Editing an antibody Fv against an Enterococcus Tad2 protein

Target, a Thoeris anti-defense Tad2 family protein: MKLNIKEALVLAHSQGKCVVREKWIDIGFELSVMATNTADCCWLIDNRTDPIAPAKRWNPDLEDLTADDWKVI

Starting Fv: VH: QVQLVQSGAEVKKPGSSVKVSCKASGGTFDKSAISWVRQAPGQGLEWMGGILIIIGRTNYAQKFQGRVTITADESTSTAYMELSSLRSEDTAVYYCARRNPFSDYSDNDREVWGQGTLVTVSS VL: AIRMTQSPSSVSASVGDRVTITCRASQGIRNYVAWYQQKPGRAPKLLISTANKRQSGVPSRFSGGGSGRGFTLTISSLQLEDFATYYCQQHYKKIYTFGQGTKVEIK

This is the structural model for those sequences.
Amino acid sequence: MKLNIKEALVLAHSQGKCVVREKWIDIGFELSVMATNTADCCWLIDNRTDPIAPAKRWNPDLEDLTADDWKVI
Amino acid sequence: QVQLVQSGAEVKKPGSSVKVSCKASGGTFDKSAISWVRQAPGQGLEWMGGILIIIGRTNYAQKFQGRVTITADESTSTAYMELSSLRSEDTAVYYCARRNPFSDYSDNDREVWGQGTLVTVSS
Amino acid sequence: AIRMTQSPSSVSASVGDRVTITCRASQGIRNYVAWYQQKPGRAPKLLISTANKRQSGVPSRFSGGGSGRGFTLTISSLQLEDFATYYCQQHYKKIYTFGQGTKVEIK
Repeated sequence: MKLNIKEALVLAHSQGKCVVREKWIDIGFELSVMATNTADCCWLIDNRTDPIAPAKRWNPDLEDLTADDWKVI
Repeated sequence: QVQLVQSGAEVKKPGSSVKVSCKASGGTFDKSAISWVRQAPGQGLEWMGGILIIIGRTNYAQKFQGRVTITADESTSTAYMELSSLRSEDTAVYYCARRNPFSDYSDNDREVWGQGTLVTVSS
Repeated sequence: AIRMTQSPSSVSASVGDRVTITCRASQGIRNYVAWYQQKPGRAPKLLISTANKRQSGVPSRFSGGGSGRGFTLTISSLQLEDFATYYCQQHYKKIYTFGQGTKVEIK
């Protein structure tokens, strides 16, 4: 089931998980987003690292905020 | 408007390396994906690899794995492609192309190509 | 790597003709295909992204279609400036590939 960003972030936060757009998976980005309710805000996560580590702060654009292809991972 | 300006043509000997630069102006560089595409004389387009600027993530076509290195410098908004162990078959025009892979429909994020850089590999 | 096979490799056509170019992927790629136009001595120009999304400034006579493995570019009424070579490109997953190209020539 495809989620909007609000649904995905709420679910992911409750599970201690990240979110990703299906589009990002399809084009091979290997990135996800970890949202926090702290002064750190949101992070881009580089899914290739072991262990998985934050890379940069996530600065979404309008398309990301309005997308409906978000998934919890 | 985003523009890409590439470094000038080069003549190289077999076994050497070439590094082509691609300077972006305008637009948001950190949200860019930069691809490198070459075209040998009279031939089609060949994707070599690309870089997702925001995290420095590279992917290379299998054919070039081990010979190509793509990098970027955010402070100068410049991407680089270095191809090593040059052969006469590497004679081609090398293009960089920029797009915003995070957005499908933004007018400000249209795909842009550099003018191309001719690299000639000869004895 | 995903192979993209274009057909025909060339077509001779007159102004006003309808031209259809096809591209077939070696595996399913959903709608992650782009179409490019290239004129001699020039960089390629993106015409269509994600199978059917015409780029800003591209004339409405260009249209794209298909999904999965089979894709088309159609020029509904060929103009003089449309004589060029056309390439499909897939951008599914990490490694992208171009088709071999289709040369559209004046008859």

The site centres on the target's E22 to L31 stretch, where acidic E22, D26 and E30 are interspersed with hydrophobic W24, I27, F29 and L31. Nearby lie strand residues L44, D46 and K56, loop residues R48, N59 and D61, and helical E63.

All structures and binding effects here are computed, and none has been measured. Antibody residues are labelled VH or VL and numbered sequentially along each chain; unlabelled residues belong to the target. Each mutant is built on and compared with the reference, the best design so far.

1. VH R57K + VL R30W. VH R57 forms salt bridges with E30 and D46, hydrogen-bonds to the F29 and E30 backbone, and lies against the like-charged R48. VL R30 pairs with E22 and D26. Predicted affinity falls, and the edits are dropped. The complex cannot be modelled reliably, but tryptophan gives up a charge suited to two acids, and lysine offers fewer hydrogen bonds than arginine. Either could matter.

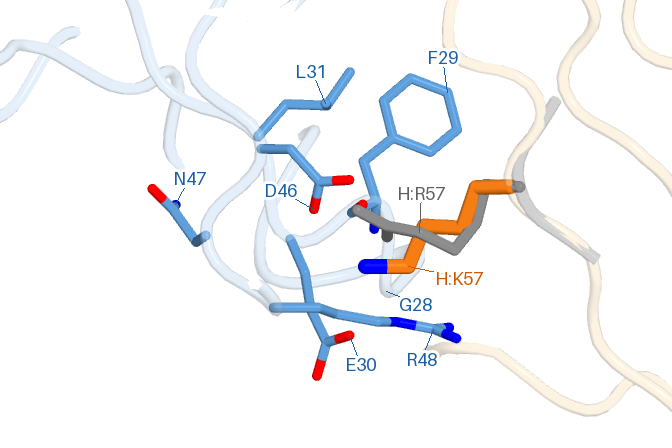
VH R57K overlaid on the earlier pose near E30, D46 and R48, with the old side chain gray, the new one orange and target residues blue. Each close-up shows one of several predicted models, with close polar atoms joined by dashes; the discussion ignores those that don't recur across predictions.

2. VH R57N + VL Y92S. The same arginine is edited, along with a tyrosine resting against D26. This pair is expected to reduce affinity and is not kept. The binding geometry is uncertain, though both replacements are shorter and may fail to reach the old partners.

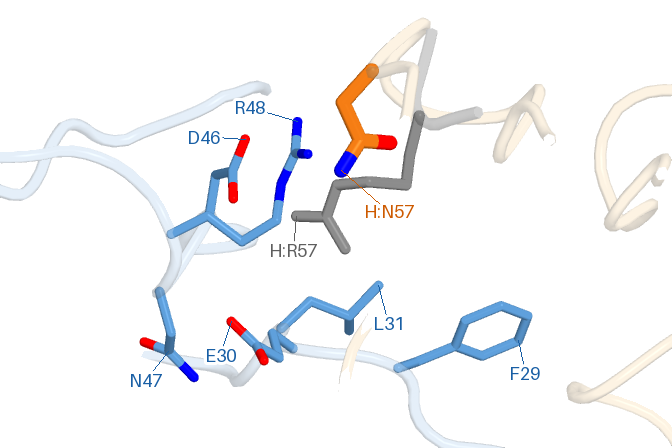
VH R57N beside E30, D46 and R48.

3. VH I54Y + VH D104Y + VH Y105K. VH I54 packs against L44 and K56, VH D104 pairs with K23 and bonds through its backbone to E63, and VH Y105 only grazes E63. Predicted affinity drops, so the starting design stays. With no dependable pose, crowding near L44 and loss of the K23 salt bridge are only candidate explanations.

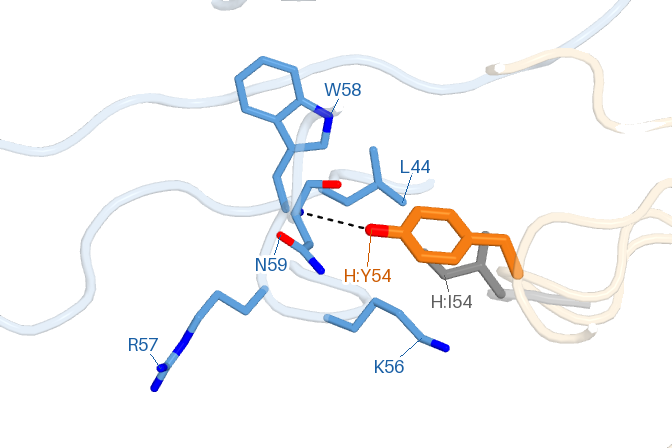
VH I54Y near L44, K56 and N59.

4. VH G50S + VL R30K + VL Y96W. VH G50 has no lasting target contact, VL R30 bridges to E22 and D26, and VL Y96 brushes I27. Predicted affinity rises, making this the new reference. The lysine keeps both salt bridges, while neither the serine nor the tryptophan touches the target consistently. VL Y32 gains packing against K23, and VL K94 trades its E30 salt bridge for a backbone hydrogen bond with I27. The loops may be seated better, but no single edit can be credited.

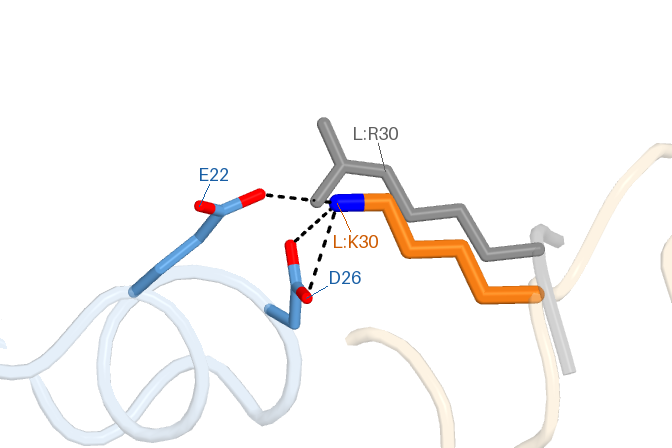
VL R30K with E22 and D26.

5. VH S103D + VL Y92Q. The serine hydrogen-bonds to E63, and the tyrosine covers D26. The mutant is expected to reduce affinity sharply and is discarded. No clear binding mode emerges. Replacing a hydroxyl with a carboxylate next to E63 and D61 plausibly causes repulsion, although the lost aromatic ring could contribute too.

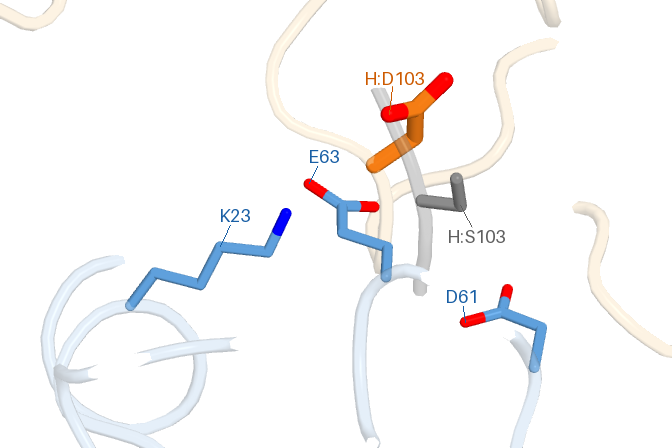
VH S103D near K23, D61 and E63.

6. VH I55F + VH Y105D. In the reference, VH I55 lightly touches L31 and A55, while VH Y105 bonds to E63 through its backbone. Predicted affinity falls steeply, and neither edit is retained. The model cannot place the Fv with confidence. Another acid near E63 is a reasonable suspect, as is a ring that may not fit beside L31.

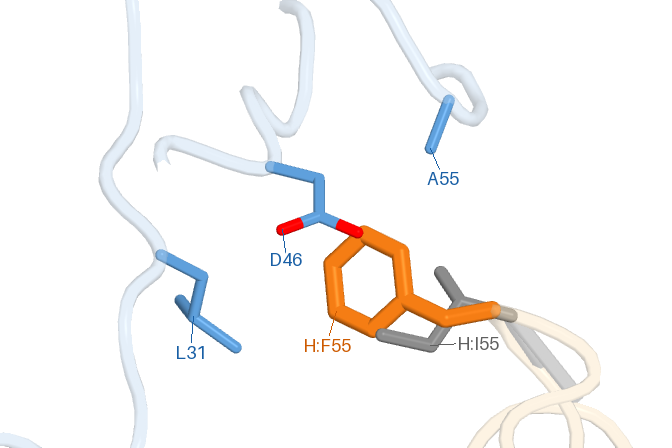
VH I55F near L31, D46 and A55.

7. VL Y32P + VL K93S. VL Y32 lies against K23, D26 and I27 and hydrogen-bonds to D26. VL K93 bonds to the backbone of I25 and D26. A large loss of affinity is predicted, leaving the reference as it is. There is no trustworthy pose to inspect, but proline may distort CDR-L1, and serine removes a positive charge near D26.

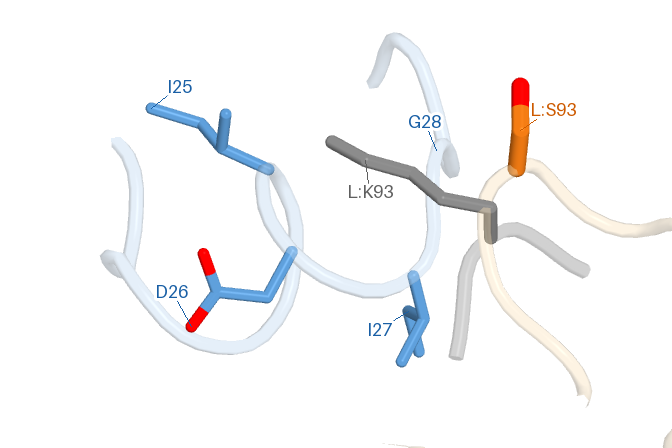
VL K93S beside the target's I25 to G28 segment.

8. VH Y105L. The tyrosine's contact is its backbone hydrogen bond to E63. Predicted affinity is essentially unchanged, and the edit is not adopted. Leucine preserves that bond and adds packing against E63, while VH R57 gains contact with E30. A main-chain interaction probably explains why this side chain can be swapped at so little cost.

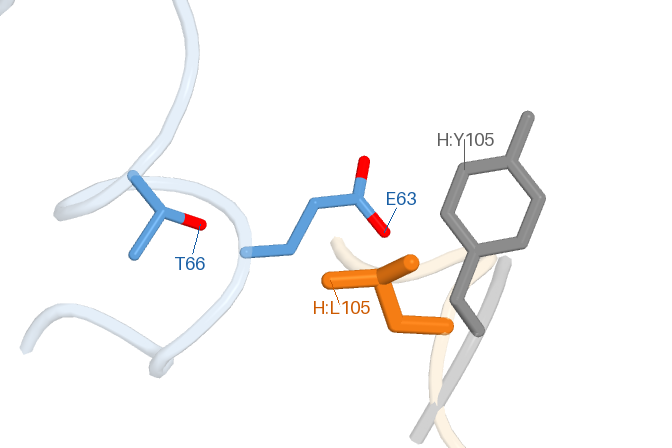
VH Y105L near E63 and T66.

9. VH P101L. This CDR-H3 proline sits against F29. Leucine is expected to reduce affinity, so proline stays. The mutant's placement is unresolved. In these surroundings, the larger side chain may lack room, or the loop may miss proline's rigidity.

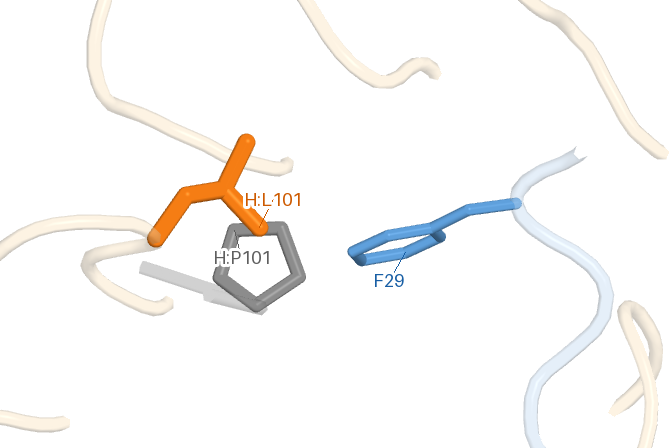
VH P101L overlaid on the earlier pose beside F29.

10. VH R57F + VH F102E. VH R57 now bonds to the F29 backbone, pairs with D46 and lies against R48. VH F102 nestles among W24, F29 and L31, with a backbone bond to K23. Predicted affinity plunges, and the pair is rejected. No convincing complex is obtained. Glutamate would put a charge into a hydrophobic patch, and phenylalanine cannot replace the arginine's hydrogen bonds, so both edits may be costly.

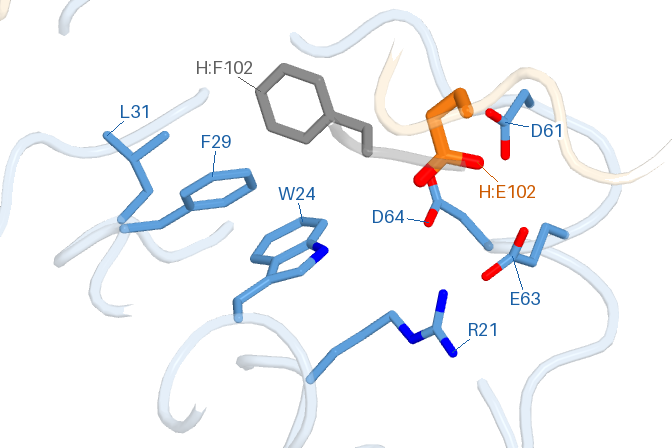
VH F102E overlaid on the earlier pose among W24, F29, L31 and E63.

11. VH R57D. This edit reverses the charge that pairs with D46 and sits near R48. It is expected to reduce affinity greatly and is set aside. The pose is unreliable, but repulsion from E30 and D46 likely outweighs any attraction to R48.

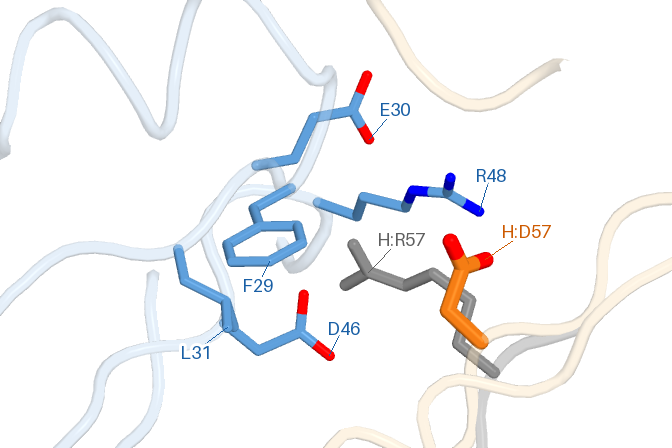
VH R57D overlaid on the earlier pose near E30, D46 and R48.

12. VH R57Q. The same arginine, between D46 and R48, becomes a neutral amide. Predicted affinity rises, and the mutant becomes the reference. Glutamine hydrogen-bonds to the G28 and E30 backbone and packs against E30 and R48. VH L52 gains contact with F29 and VL K94 recovers its E30 salt bridge, although a few VL contacts with K23, I25 and I27 disappear. Glutamine probably suits this mixed-charge pocket because it clashes with neither sign of charge and reaches farther than asparagine.

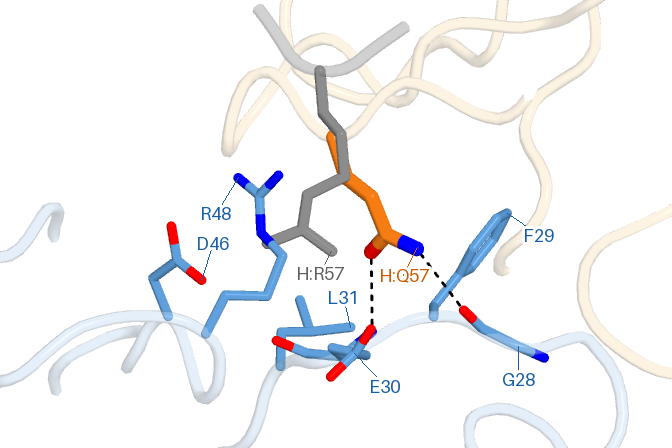
VH R57Q among G28, E30, D46 and R48.

13. VH N100G + VL Y32F + VL Y92W. VH N100 skims D61. Both tyrosines lie against D26, and VL Y32 also hydrogen-bonds to it and touches I27. Predicted affinity falls a long way, so the reference holds. Both new rings still pack, but the hydrogen bond is gone, VL K30 loses its packing against D26, and the glycine makes no lasting contact. These modest changes do not fully explain the drop; a looser CDR-H3 might contribute.

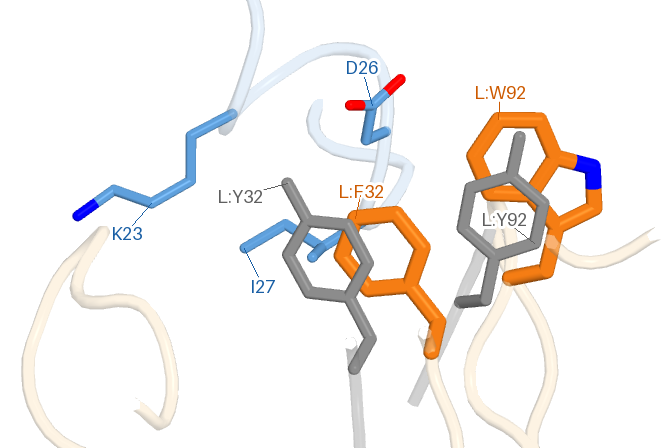
VL Y32F + VL Y92W around K23, D26 and I27.

14. VH Q57T + VH S103G + VL K94G. VH Q57 bonds to the G28 and E30 backbone, VH S103 bonds to E63, and VL K94 packs against G28 and E30 and pairs with the latter. Together the edits are expected to reduce affinity severely, and none is kept. Threonine bonds only to R48, VH G103 makes backbone bonds to K23 and E63, and VL G94 hardly reaches E30. VH D104 also loses its K23 salt bridge. Weakening two holds on E30 at once is a plausible cause.

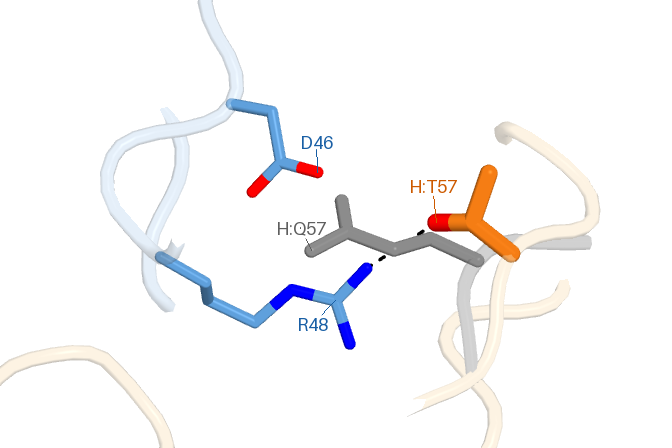
VH Q57T near D46 and R48, with the old binder overlaid on the new pose.

15. VH A33I + VH S103T. The alanine has no consistent target contact, and the serine bonds to E63. Predicted affinity rises, and both edits carry forward. Isoleucine reaches F29, threonine keeps the E63 bond, and VL K93 adds packing against D26. Extra hydrophobic cover for F29 is an appealing explanation, though the two edits are not tested separately.

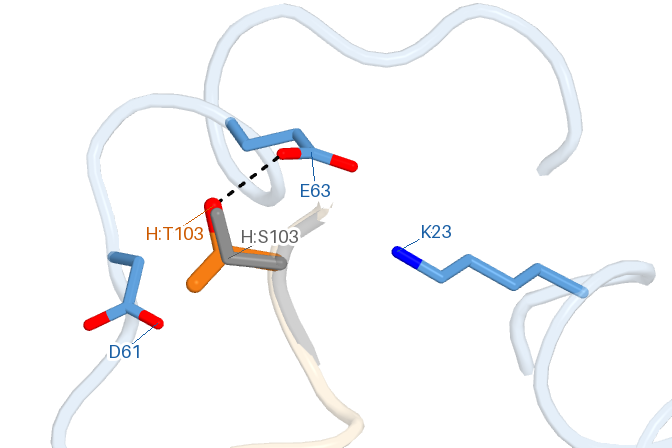
VH S103T near K23, D61 and E63.

16. VH F102Y + VH Y105H. VH F102 packs against W24, F29 and L31, while VH Y105 has only a faint contact with E63. Predicted affinity holds about level, and the reference is retained. The new tyrosine leaves the hydrophobic patch and just grazes E63, and histidine makes no stable contact. CDR-H3 loses further contacts with F29 and E63, but VH L52, VH Q57 and VH N59 gain contacts with L31, F29 and G28, respectively. CDR-H2 may be compensating.

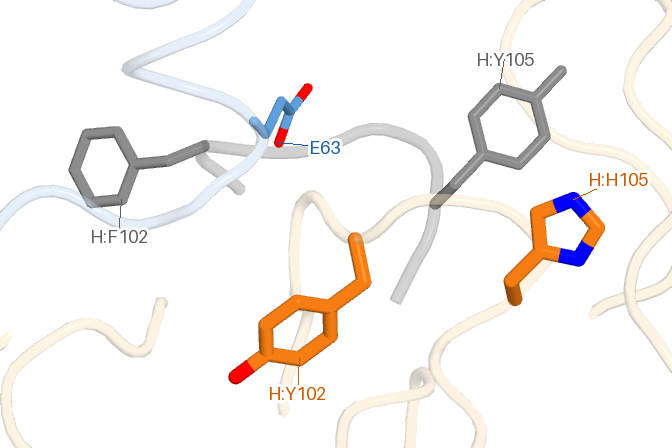
VH F102Y + VH Y105H near E63, with the old binder overlaid on the new pose.

17. VH P101L + VL Y32G. The proline rests on F29, while the tyrosine bonds to D26 and packs against D26 and I27. The pair is expected to enhance affinity and becomes the reference. Leucine now packs against I27, and glycine makes no regular contact. VH L52 gains L31, and VH Q57 gains F29 and a hydrogen bond to D46, while VH I54 and VH I55 lose some contacts. Since VH P101L alone lowered predicted affinity in mutant 9, removing the tyrosine may make room for it at I27. The edits adopted in between could also matter.

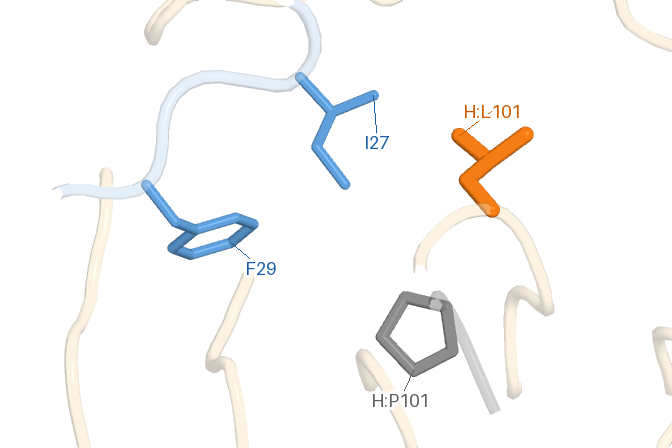
VH P101L with I27 and F29.

18. VL G32Y + VL K94G. VL G32 has no sustained target contact, and VL K94 lies against G28 and pairs with E30, close to R48. Predicted affinity falls, and the reference stands. The restored tyrosine regains D26 and I27, and VL G94 makes a backbone bond with I27, but the E30 salt bridge is gone. VL W96 also loses the packing and hydrogen bond it has by now formed with I27, and VH K31 loses its bond to N59. Crowding at I27, the missing charge, or both may be responsible.

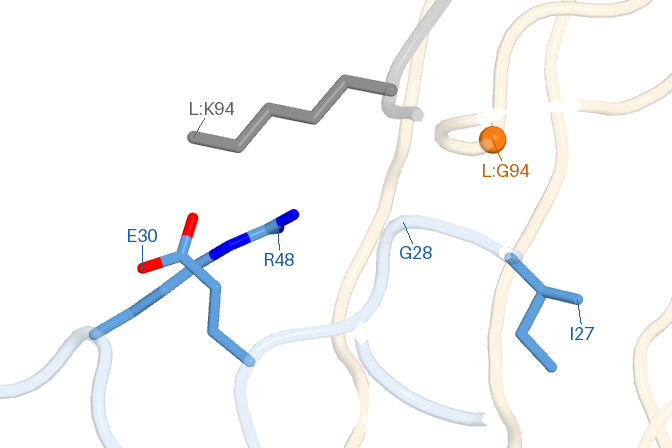
VL K94G near I27, G28, E30 and R48.

The best design overall is mutant 17, with a confidently modelled interface and much higher predicted affinity than the start. It carries VH A33I + VH G50S + VH R57Q + VH P101L + VH S103T + VL R30K + VL Y32G + VL Y96W.

Final Fv: VH: QVQLVQSGAEVKKPGSSVKVSCKASGGTFDKSIISWVRQAPGQGLEWMGSILIIIGQTNYAQKFQGRVTITADESTSTAYMELSSLRSEDTAVYYCARRNLFTDYSDNDREVWGQGTLVTVSS VL: AIRMTQSPSSVSASVGDRVTITCRASQGIKNGVAWYQQKPGRAPKLLISTANKRQSGVPSRFSGGGSGRGFTLTISSLQLEDFATYYCQQHYKKIWTFGQGTKVEIK

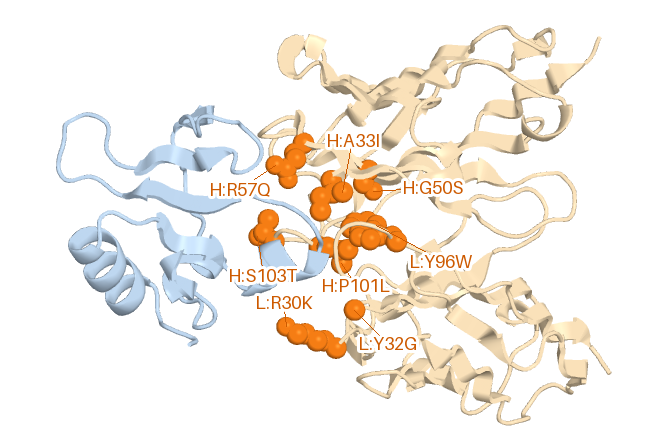
The whole final complex, with the target pale blue, the Fv pale orange and side chains that differ from the start as orange spheres.

The predictions favor a binder with a hydrophobic centre and a polar rim. VH I33, VH L52, VH I55, VH L101, VH F102 and VL W96 cover W24, I27, F29 and L31, with VH I54 against L44. Leucine at VH 101 is favored only in the later background, alongside glycine at VL 32.

Around that centre, the favored design places lysines at VL 30, VL 93 and VL 94 against E22, D26 and E30, with VL Y92 resting on D26. Between E30, D46 and R48, glutamine at VH 57 does best of the residues tried. Near D61 and E63, a small hydroxyl side chain suits VH 103, while VH 105 tolerates leucine.

The predictions argue most directly against aspartate at VH 57. Mutants with acids at VH 102, VH 103 or VH 105, or without the positive charge at VL 30, VL 93 or VL 94, also fare poorly, though each of those edits comes with others and its own cost is uncertain.